A tryptophan sits on a strand amid a patch of aromatic side chains in an ester cyclase from Haloarchaeobius. This protein, possibly a single domain, is the target of an 84-residue minibinder with two helices. The structures and binding effects described here are all computed and would need confirming by experiment.

Target: MATNDSQLIDRYSEIIRDVVDGINDQDLTGFEDYFADDLETEIPYGWSGDYASGYDEFEAMLEDYFMAFPDFTIEAESFTASGDWTFTWLSFAGTHEGSFWGFEPTEKSFATSGFWINRFEDETIVESFGWFDLFDLLTQLGYEFSFDD

Starting binder: MDLLEFELEDFDDDDLDDEDLDELMEKYNKMQKALKEMMKEGVDFDQLAEFAKVILKLQKKLLKRLKERMRNFRIRRRDDDDDE

Folding the sequences together gives this model.
Amino acid sequence: MATNDSQLIDRYSEIIRDVVDGINDQDLTGFEDYFADDLETEIPYGWSGDYASGYDEFEAMLEDYFMAFPDFTIEAESFTASGDWTFTWLSFAGTHEGSFWGFEPTEKSFATSGFWINRFEDETIVESFGWFDLFDLLTQLGYEFSFDD
Amino acid sequence: MDLLEFELEDFDDDDLDDEDLDELMEKYNKMQKALKEMMKEGVDFDQLAEFAKVILKLQKKLLKRLKERMRNFRIRRRDDDDDE
């Protein structure tokens, strides 16, 4: 019988949608109610191998995106869950009008994909793993990479 | 058409430690392209989680290698012809 599990999964989906909507509105008010104070997160925060740690750095990461891409948008393309775990497939888009992790704005736009994996305890996100294709994003913004040049 | 015909050759965490950056990048691109194709077909959570774990490990390794090579790594703005 999955009635209680179905109700929790529906609630997880609502929380994910609320977060996505807040990001698209660039309004993070109330986000701290969805995330644990000691959130464990592994989402890239910089091009040099740093990762966001805790809710405060997760919030700062989002603010960096808003500054770099004033038209930043994120869409949840699909949502899948198993127990307390959720997998959300995402698309991202924006126009490079501000500094992004030290990269000068190029006025080019990007559209790329990513995923967001979360573990819930009750209605609170306690672990969060994020991926987006950083190399594809930077290539679309007009950068190229070289080693030992 | 069987989307599982693509396969991960010896995709062992220990193997990732010794590969050069070009090989890691190639594996990363193959894995994320495979995940993108899986998303079109609607695979179950366990399959998604397995691919996602691999992609996360590859990305972490790539970013670590880039950090170690910062002195020899350059990101340059291309001169693009902008018709817009």
């Amino acid at each position: 019988m999955a009635t209680n599990d179905s109700q929790l999964i529906d609630r997880y989906s609502e929380i994910i949608r609320d977060v996505v909507d807040g990001i698209n509105d660039q309004d993070l008010t109330g986000f701290e109610d969805y995330f644990a104070d000691d959130l464990e997160t592994e989402i890239p925060y910089g091009w040099s191998g740093d990762y966001a740690s805790g809710y405060d750095e997760f919030e700062a990461m989002l603010e960096d995106y808003f500054m770099a891409f004033p038209d930043f948008t994120i869409e949840a393309e699909s949502f899948t869950a198993s127990g307390d775990w959720t997998f959300t497939w995402l698309s991202f888009a924006g126009t490079h009008e501000g500094s992004f992790w030290g990269f000068e704005p190029t006025e080019k736009s990007f559209a790329t994909s990513g995923f967001w994996i979360n573990r819930f305890e009750d209605e609170t996100i306690v672990e969060s793993f994020g991926w987006f294709d950083l190399f594809d994003l930077l290539t679309q913004l007009g950068y190229e990479f070289s080693f030992d040049d | 058409m069987d989307l599982l015909e693509f396969e991960l050759e010896d995709f062992d965490d220990d193997d990732l430690d010794d590969e050069d950056l070009d090989e890691l990048m190639e594996k990363y691109n193959k894995m994320q392209k495979a995940l993108k194709e899986m998303m079109k077909e609607g695979v179950d959570f366990d399959q998604l989680a397995e691919f996602a774990k691999v992609i996360l490990k590859l990305q972490k390794k790539l970013l670590k290698r880039l950090k170690e090579r910062m002195r020899n790594f350059r990101i340059r703005r291309r001169d693009d012809d902008d018709d817009e």

Each variant is made from the current lead and compared with it. The changed residues belong to the binder, and the residues they touch belong to the target.

Q: M39, in the first helix, packs against F87 and W89. K67, in the second, touches S48 and forms a salt bridge with D50. What do M39I and K67H do?

A: The variant is predicted to bind better, and both changes carry forward. I39 keeps both aromatic partners, while H67 keeps S48 but loses the bridge. A stiffer isoleucine may suit the aromatic patch, though neither change is tested alone.

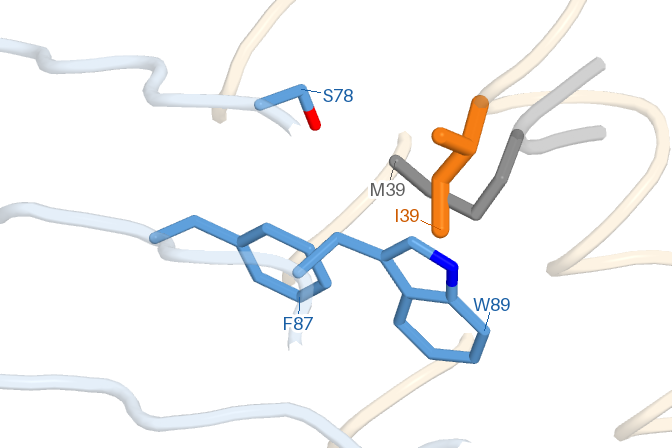
M39I beside target F87 and W89, with the old side chain gray, the new one orange and target residues blue. Only one of the repeated predictions is pictured each time, with dashes for its possible hydrogen bonds; the discussion ignores those that don't recur across predictions.

Q: Loop residue F6 touches F129, F45 in the second helix lies across S82, W85, T86 and F87, and L66 meets W47, F135 and F147. How do F6W, F45W and L66M fare?

A: Together they are predicted to be harmful. W45 keeps its partners, but W6 has no steady contact and M66 retains only F135. Thinner aromatic packing is a plausible cause.

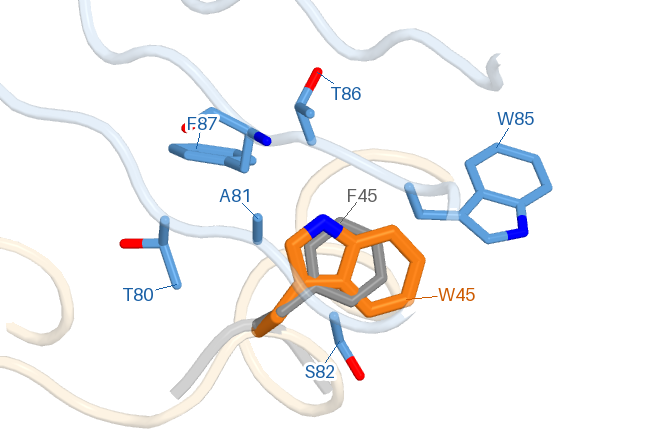
F45W with target S82, W85, T86 and F87.

Q: Further along the second helix, K60 rests on Y51, and I75 on F103 and Y143. What about K60F with I75K?

A: Predicted binding is about the same, so the lead stays. F60 adds I43 and P44, while K75 has no steady partner. Gain and loss may cancel, or neither may matter much.

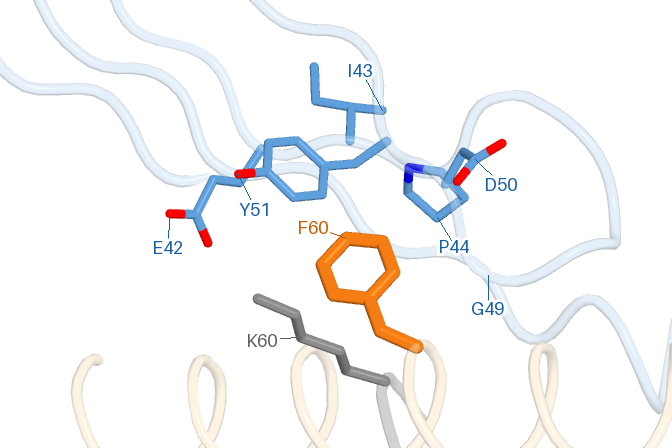
K60F with target I43, P44 and Y51.

Q: Loop residue E7 has no steady contact, L35 in the first helix packs against F87 and F115, and F45 spans S82 and W85 to F87. What follows from E7I, L35G and F45L?

A: This variant is predicted to bind far worse. I7 only grazes I117, G35 loses both rings, and L45 keeps just S82 and F87. Removing hydrophobic bulk probably loosens the fit, and glycine may also destabilize the helix.

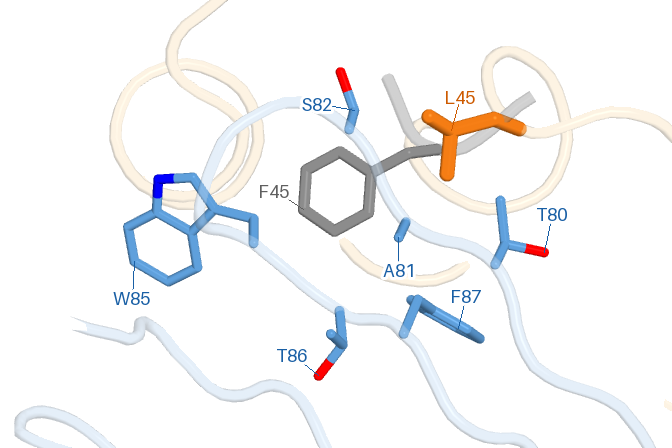
F45L with target S82, W85, T86 and F87.

Q: In the second helix, L48 touches T80 and F87, K60 touches Y51, and H67 touches S48. How do L48I, K60F and H67N compare?

A: They are predicted to be harmless, without displacing the lead. I48 loses T80, F60 adds E42, P44 and G49, and N67 hydrogen-bonds to the W47 backbone. Again a ring at 60 covers more surface with no evident net benefit.

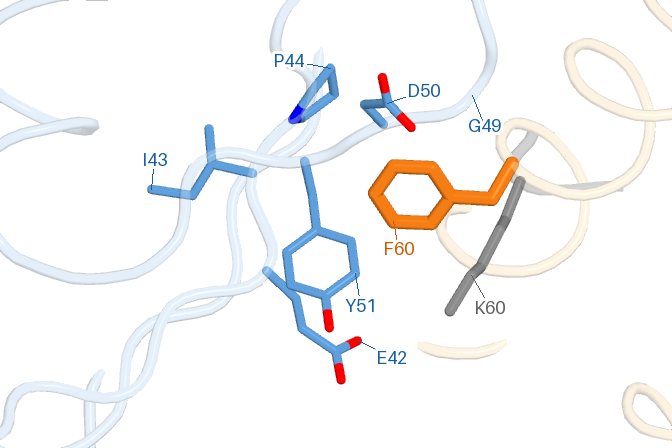
K60F with target E42, P44, G49 and Y51.

Q: Q32, in the first helix, packs against W131 and D133 and hydrogen-bonds to D133. A52, in the second, meets F115. What happens with Q32T and A52T?

A: The variant is predicted to bind more weakly. T52 adds F87, but T32 keeps only W131, and binder Q59 loses its hydrogen bonds to the target backbone at F132 and L134. Threonine may be too short at 32 or too bulky at 52.

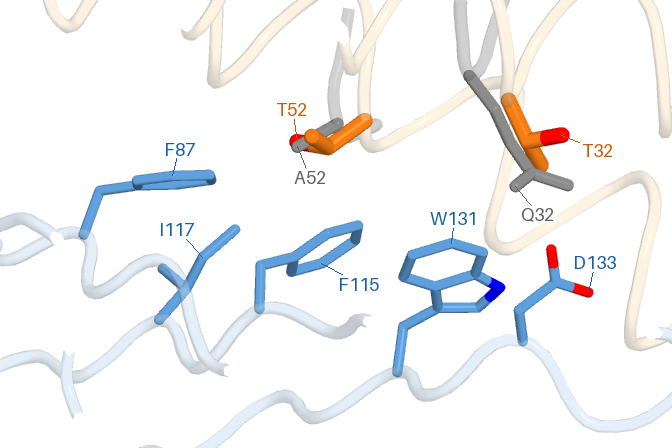
A52T and Q32T with target F87, F115, W131 and D133.

Q: M25, in the first helix, touches F135 and F147. F45 covers S82 and W85 to F87, and R77 brushes P105, T106, G142 and Y143. What of M25W, F45N and R77N?

A: The set is predicted to be very harmful. W25 loses F147, and N77 has no steady contact. N45 hydrogen-bonds to T80 but leaves W85, T86 and F87, probably a poor trade on so aromatic a surface.

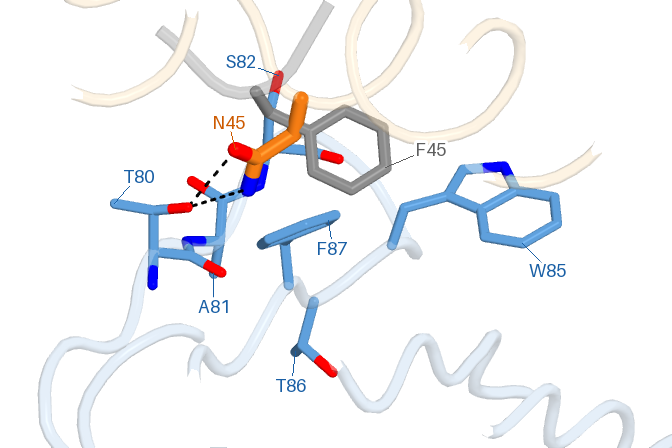
F45N with target T80, S82, W85 and F87.

Q: F6 touches F129, L21 in the first helix touches F147, and F73, late in the second, meets F145 and S146. Do F6T, L21V and F73W matter?

A: Little change in binding is predicted, and the lead stands. V21 keeps F147, T6 has no steady contact, and W73 only skims S146. The original contacts at 6 and 73 seem dispensable.

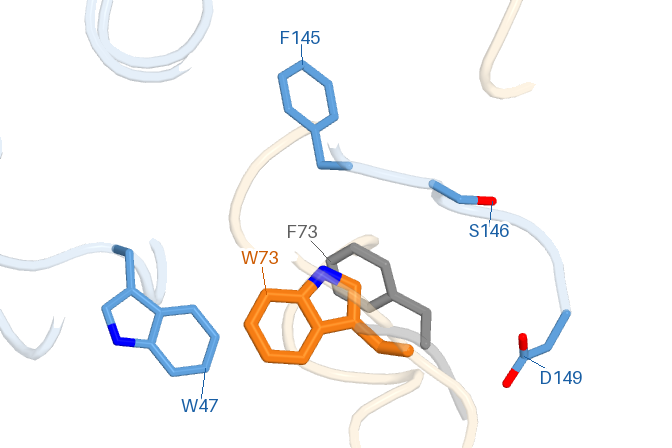
F73W with target F145 and S146.

Q: Loop residue E9 has no steady partner, while F45 packs against S82 and W85 to F87. What comes of E9S with F45W?

A: The pair is predicted to bind worse. S9 also makes no steady contact, and W45 keeps the old partners and adds I117. These contacts do not explain the decline, though the larger ring may fit less comfortably.

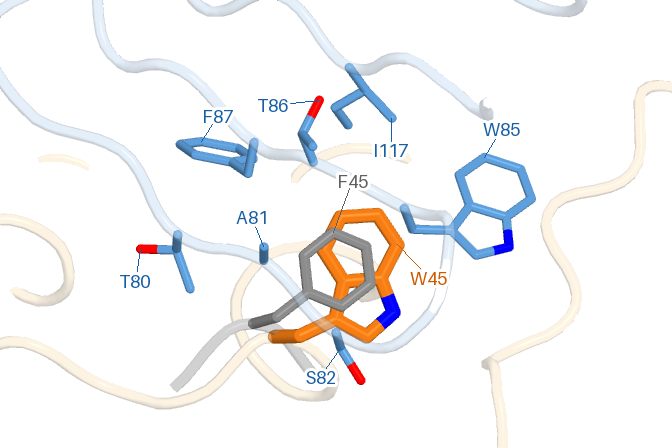
F45W with target W85, F87 and I117.

Q: K36, in the first helix, lies on W89, I75 meets F103 and Y143, and loop residue R78 grazes E144. How do K36E, I75P and R78A turn out?

A: They are predicted to be harmful. E36 stays on W89, P75 adds F145, and A78 makes a backbone hydrogen bond with G142. Elsewhere, binder M25 loses F147 and binder L66 loses W47. Glutamate may be unwelcome on this acidic target, or proline may distort the helix end.

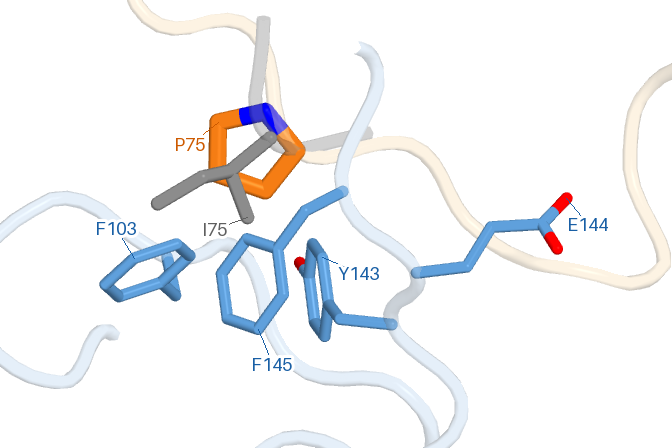
I75P with target F103, Y143 and F145.

Q: L21 touches F147 and K60 touches Y51. R76, near the second helix's end, makes a salt bridge and a backbone hydrogen bond with E144. What do L21F, K60L and R76Y bring?

A: The variant is predicted to bind about as well as the lead, which is retained. F21 keeps F147 and L60 adds G49. Y76 keeps the backbone bond and trades the bridge for packing against E144 and S146, suggesting that its charge is not essential.

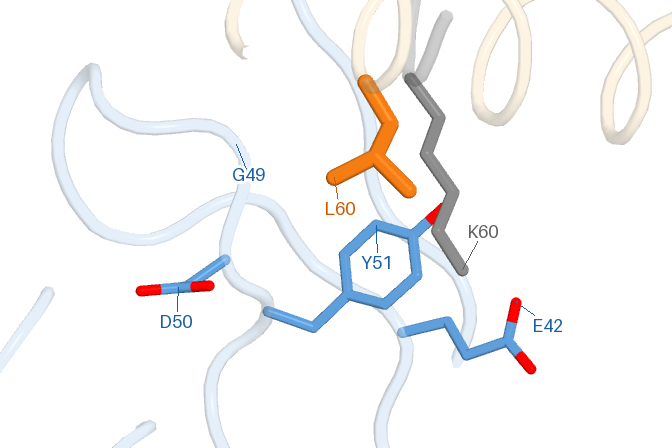
K60L with target G49 and Y51.

Q: Q32 meets W131 and D133, A52 meets F115, and L63 in the second helix nestles among P44, W47, L134 and F135. What about Q32Y, A52W and L63M?

A: The variant is predicted to bind far more weakly. Its placement on the target is too uncertain for contacts to be read. Large rings at 32 and 52 might crowd the interface, but that is conjecture.

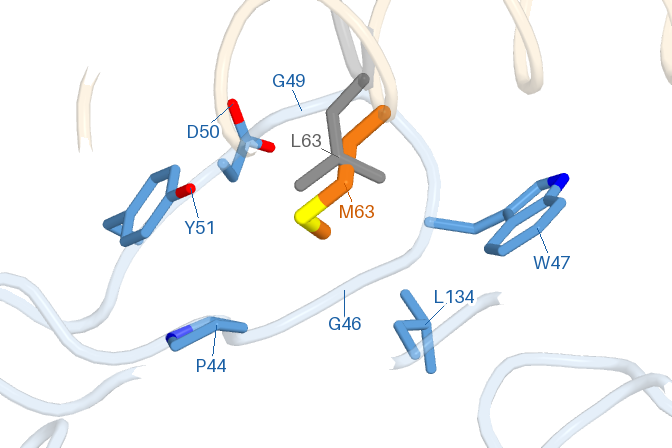
L63M with target P44, W47 and L134.

Q: Y28, in the first helix, hydrogen-bonds to W131 and D133 and packs against both and F135. L56, in the second, touches F115, F129 and W131, and R78 grazes E144. How do Y28N, L56I and R78H do?

A: The combination is predicted to bind much worse. N28 barely reaches D133 and I56 keeps only F115, although H78 gains a backbone hydrogen bond with G142. Losing the hold on W131 from both helices is the likeliest cause.

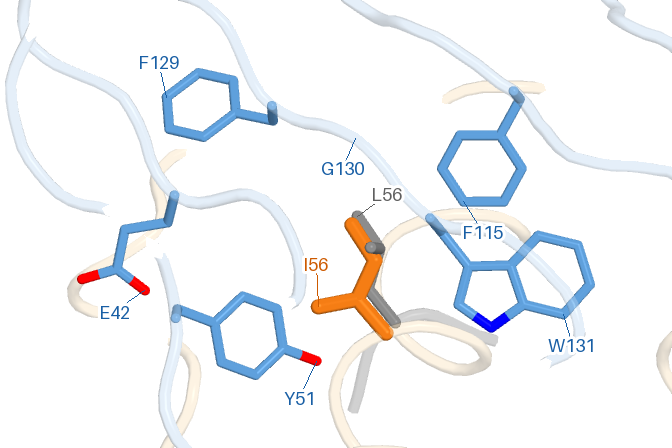
L56I with target F115, F129 and W131.

Q: D22, in the first helix, has no steady contact. L56 packs against F115, F129 and W131, and I75 against F103 and Y143. What is the effect of D22K, L56K and I75K?

A: The set is predicted to be helpful, and all three changes enter the current lead. K22 brushes F147, and K75 has no steady partner. K56 still packs against F115 and W131 and adds hydrogen bonds to the E42 and G130 backbone, while binder K64 gains a salt bridge with D50. Lysine's greasy stem and polar tip seem well matched to position 56, though added positive charge may also help generally.

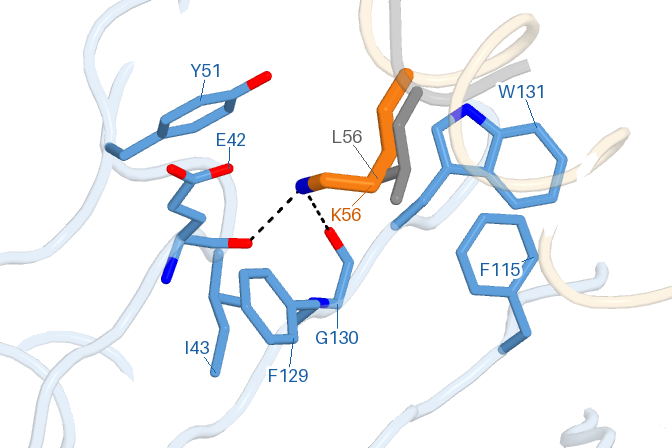
L56K with target E42, F115, G130 and W131.

Q: L21 touches F147, and A49 in the second helix skims I117. K60 now packs against G49 and Y51 and hydrogen-bonds to the G49 backbone. What follows from L21F, A49K and K60H?

A: The variant is predicted to bind worse. F21 and H60 keep the old contacts, and K49 meets W85. Nearby, binder L35 loses F87 and binder L48 loses T80, so the longer side chain at 49 may unsettle this end.

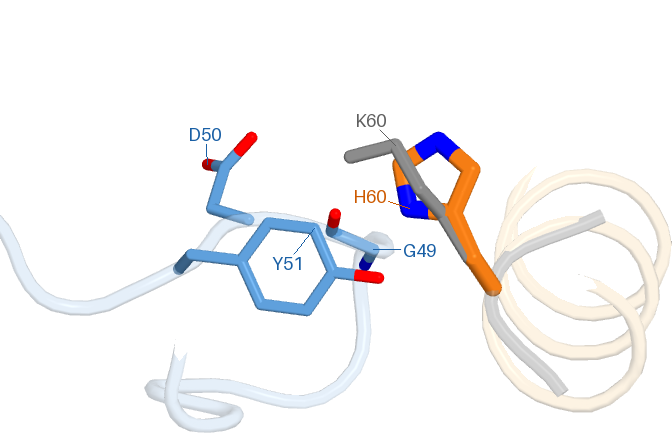
K60H with target G49 and Y51.

Q: F45 now covers S82, W85 to F87, and I117. I55, in the second helix, touches W131, and loop residue D83 has no steady contact. What happens with F45L, I55L and D83L?

A: These changes are predicted to be very harmful. L55 keeps W131 and L83 stays free. L45 gains T80 and A81 but loses I117, and binder L35 slips off F87. Leucine may be a poor substitute for a flat ring even where it touches plenty.

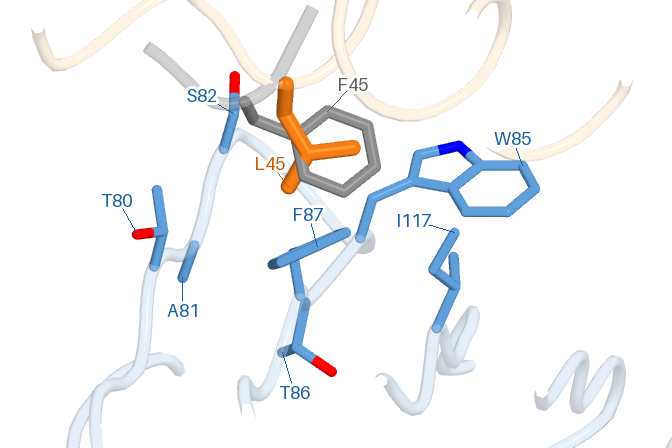
F45L with target T80, W85, F87 and I117.

Q: Neither loop residue D12 nor E26 in the first helix steadily touches the target. What do D12S and E26D do?

A: They are predicted to be harmless, and the lead is unchanged. Neither new residue makes steady contact, which probably explains the small effect. Binder K64 loses its bridge to D50 at no evident cost.

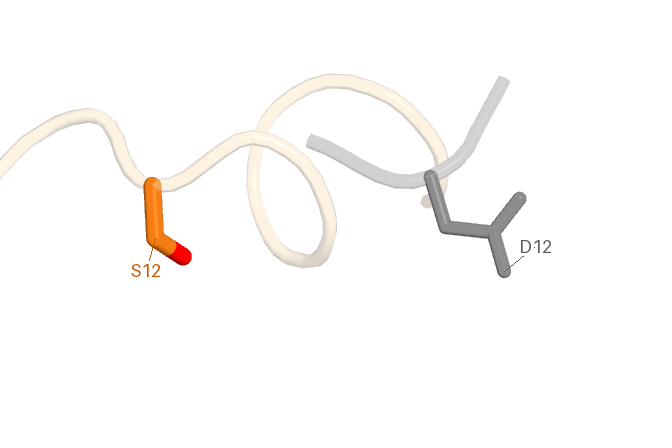
D12S, with the old binder laid onto the new pose and no target residue close enough to draw.

The best design carries D22K, M39I, L56K, K67H and I75K. It is predicted to bind far more tightly than the start, and its interface is modelled with confidence.

Final binder: MDLLEFELEDFDDDDLDDEDLKELMEKYNKMQKALKEMIKEGVDFDQLAEFAKVIKKLQKKLLKRLHERMRNFRKRRRDDDDDE

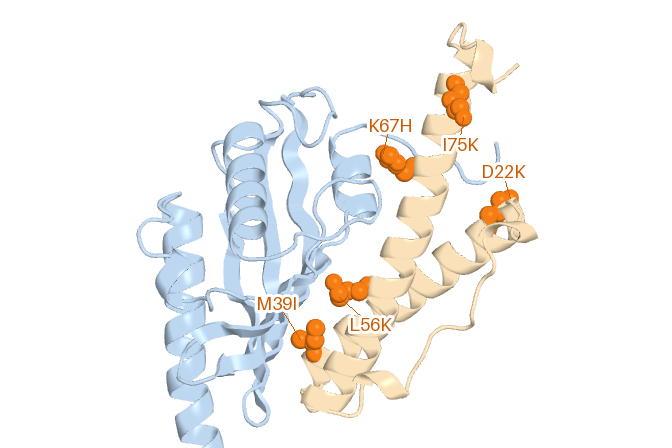
The whole final complex, with the target pale blue, the binder pale orange and side chains that differ from the start as orange spheres.

What does this target want? Since changes always come in groups, preferences at single positions are inferences. The predictions favor surrounding target W131 with side chains that both pack and hydrogen-bond: binder Y28, Q32, K56 and Q59, supported by I55. Y28 and Q32 also reach target D133, and K56 and Q59 reach the target's backbone.

Hydrophobic packing is favored on either side. Binder L35, I39, F45 and L48 cover target F87, with a small A52 against target F115. Binder M25, L62, L63 and L66 gather around target F135, with its neighbors W47 and F147 also covered. Phenylalanine looks best at 45, since every variant replacing it is predicted to bind worse.

The predictions argue against shortening binder residues 28 or 35, enlarging 52, or exchanging aromatic packing at 45 for polar bonds. Binder positions 6, 21, 73 and 75 appear more forgiving, and extra hydrophobic contact at 60 brings no predicted gain.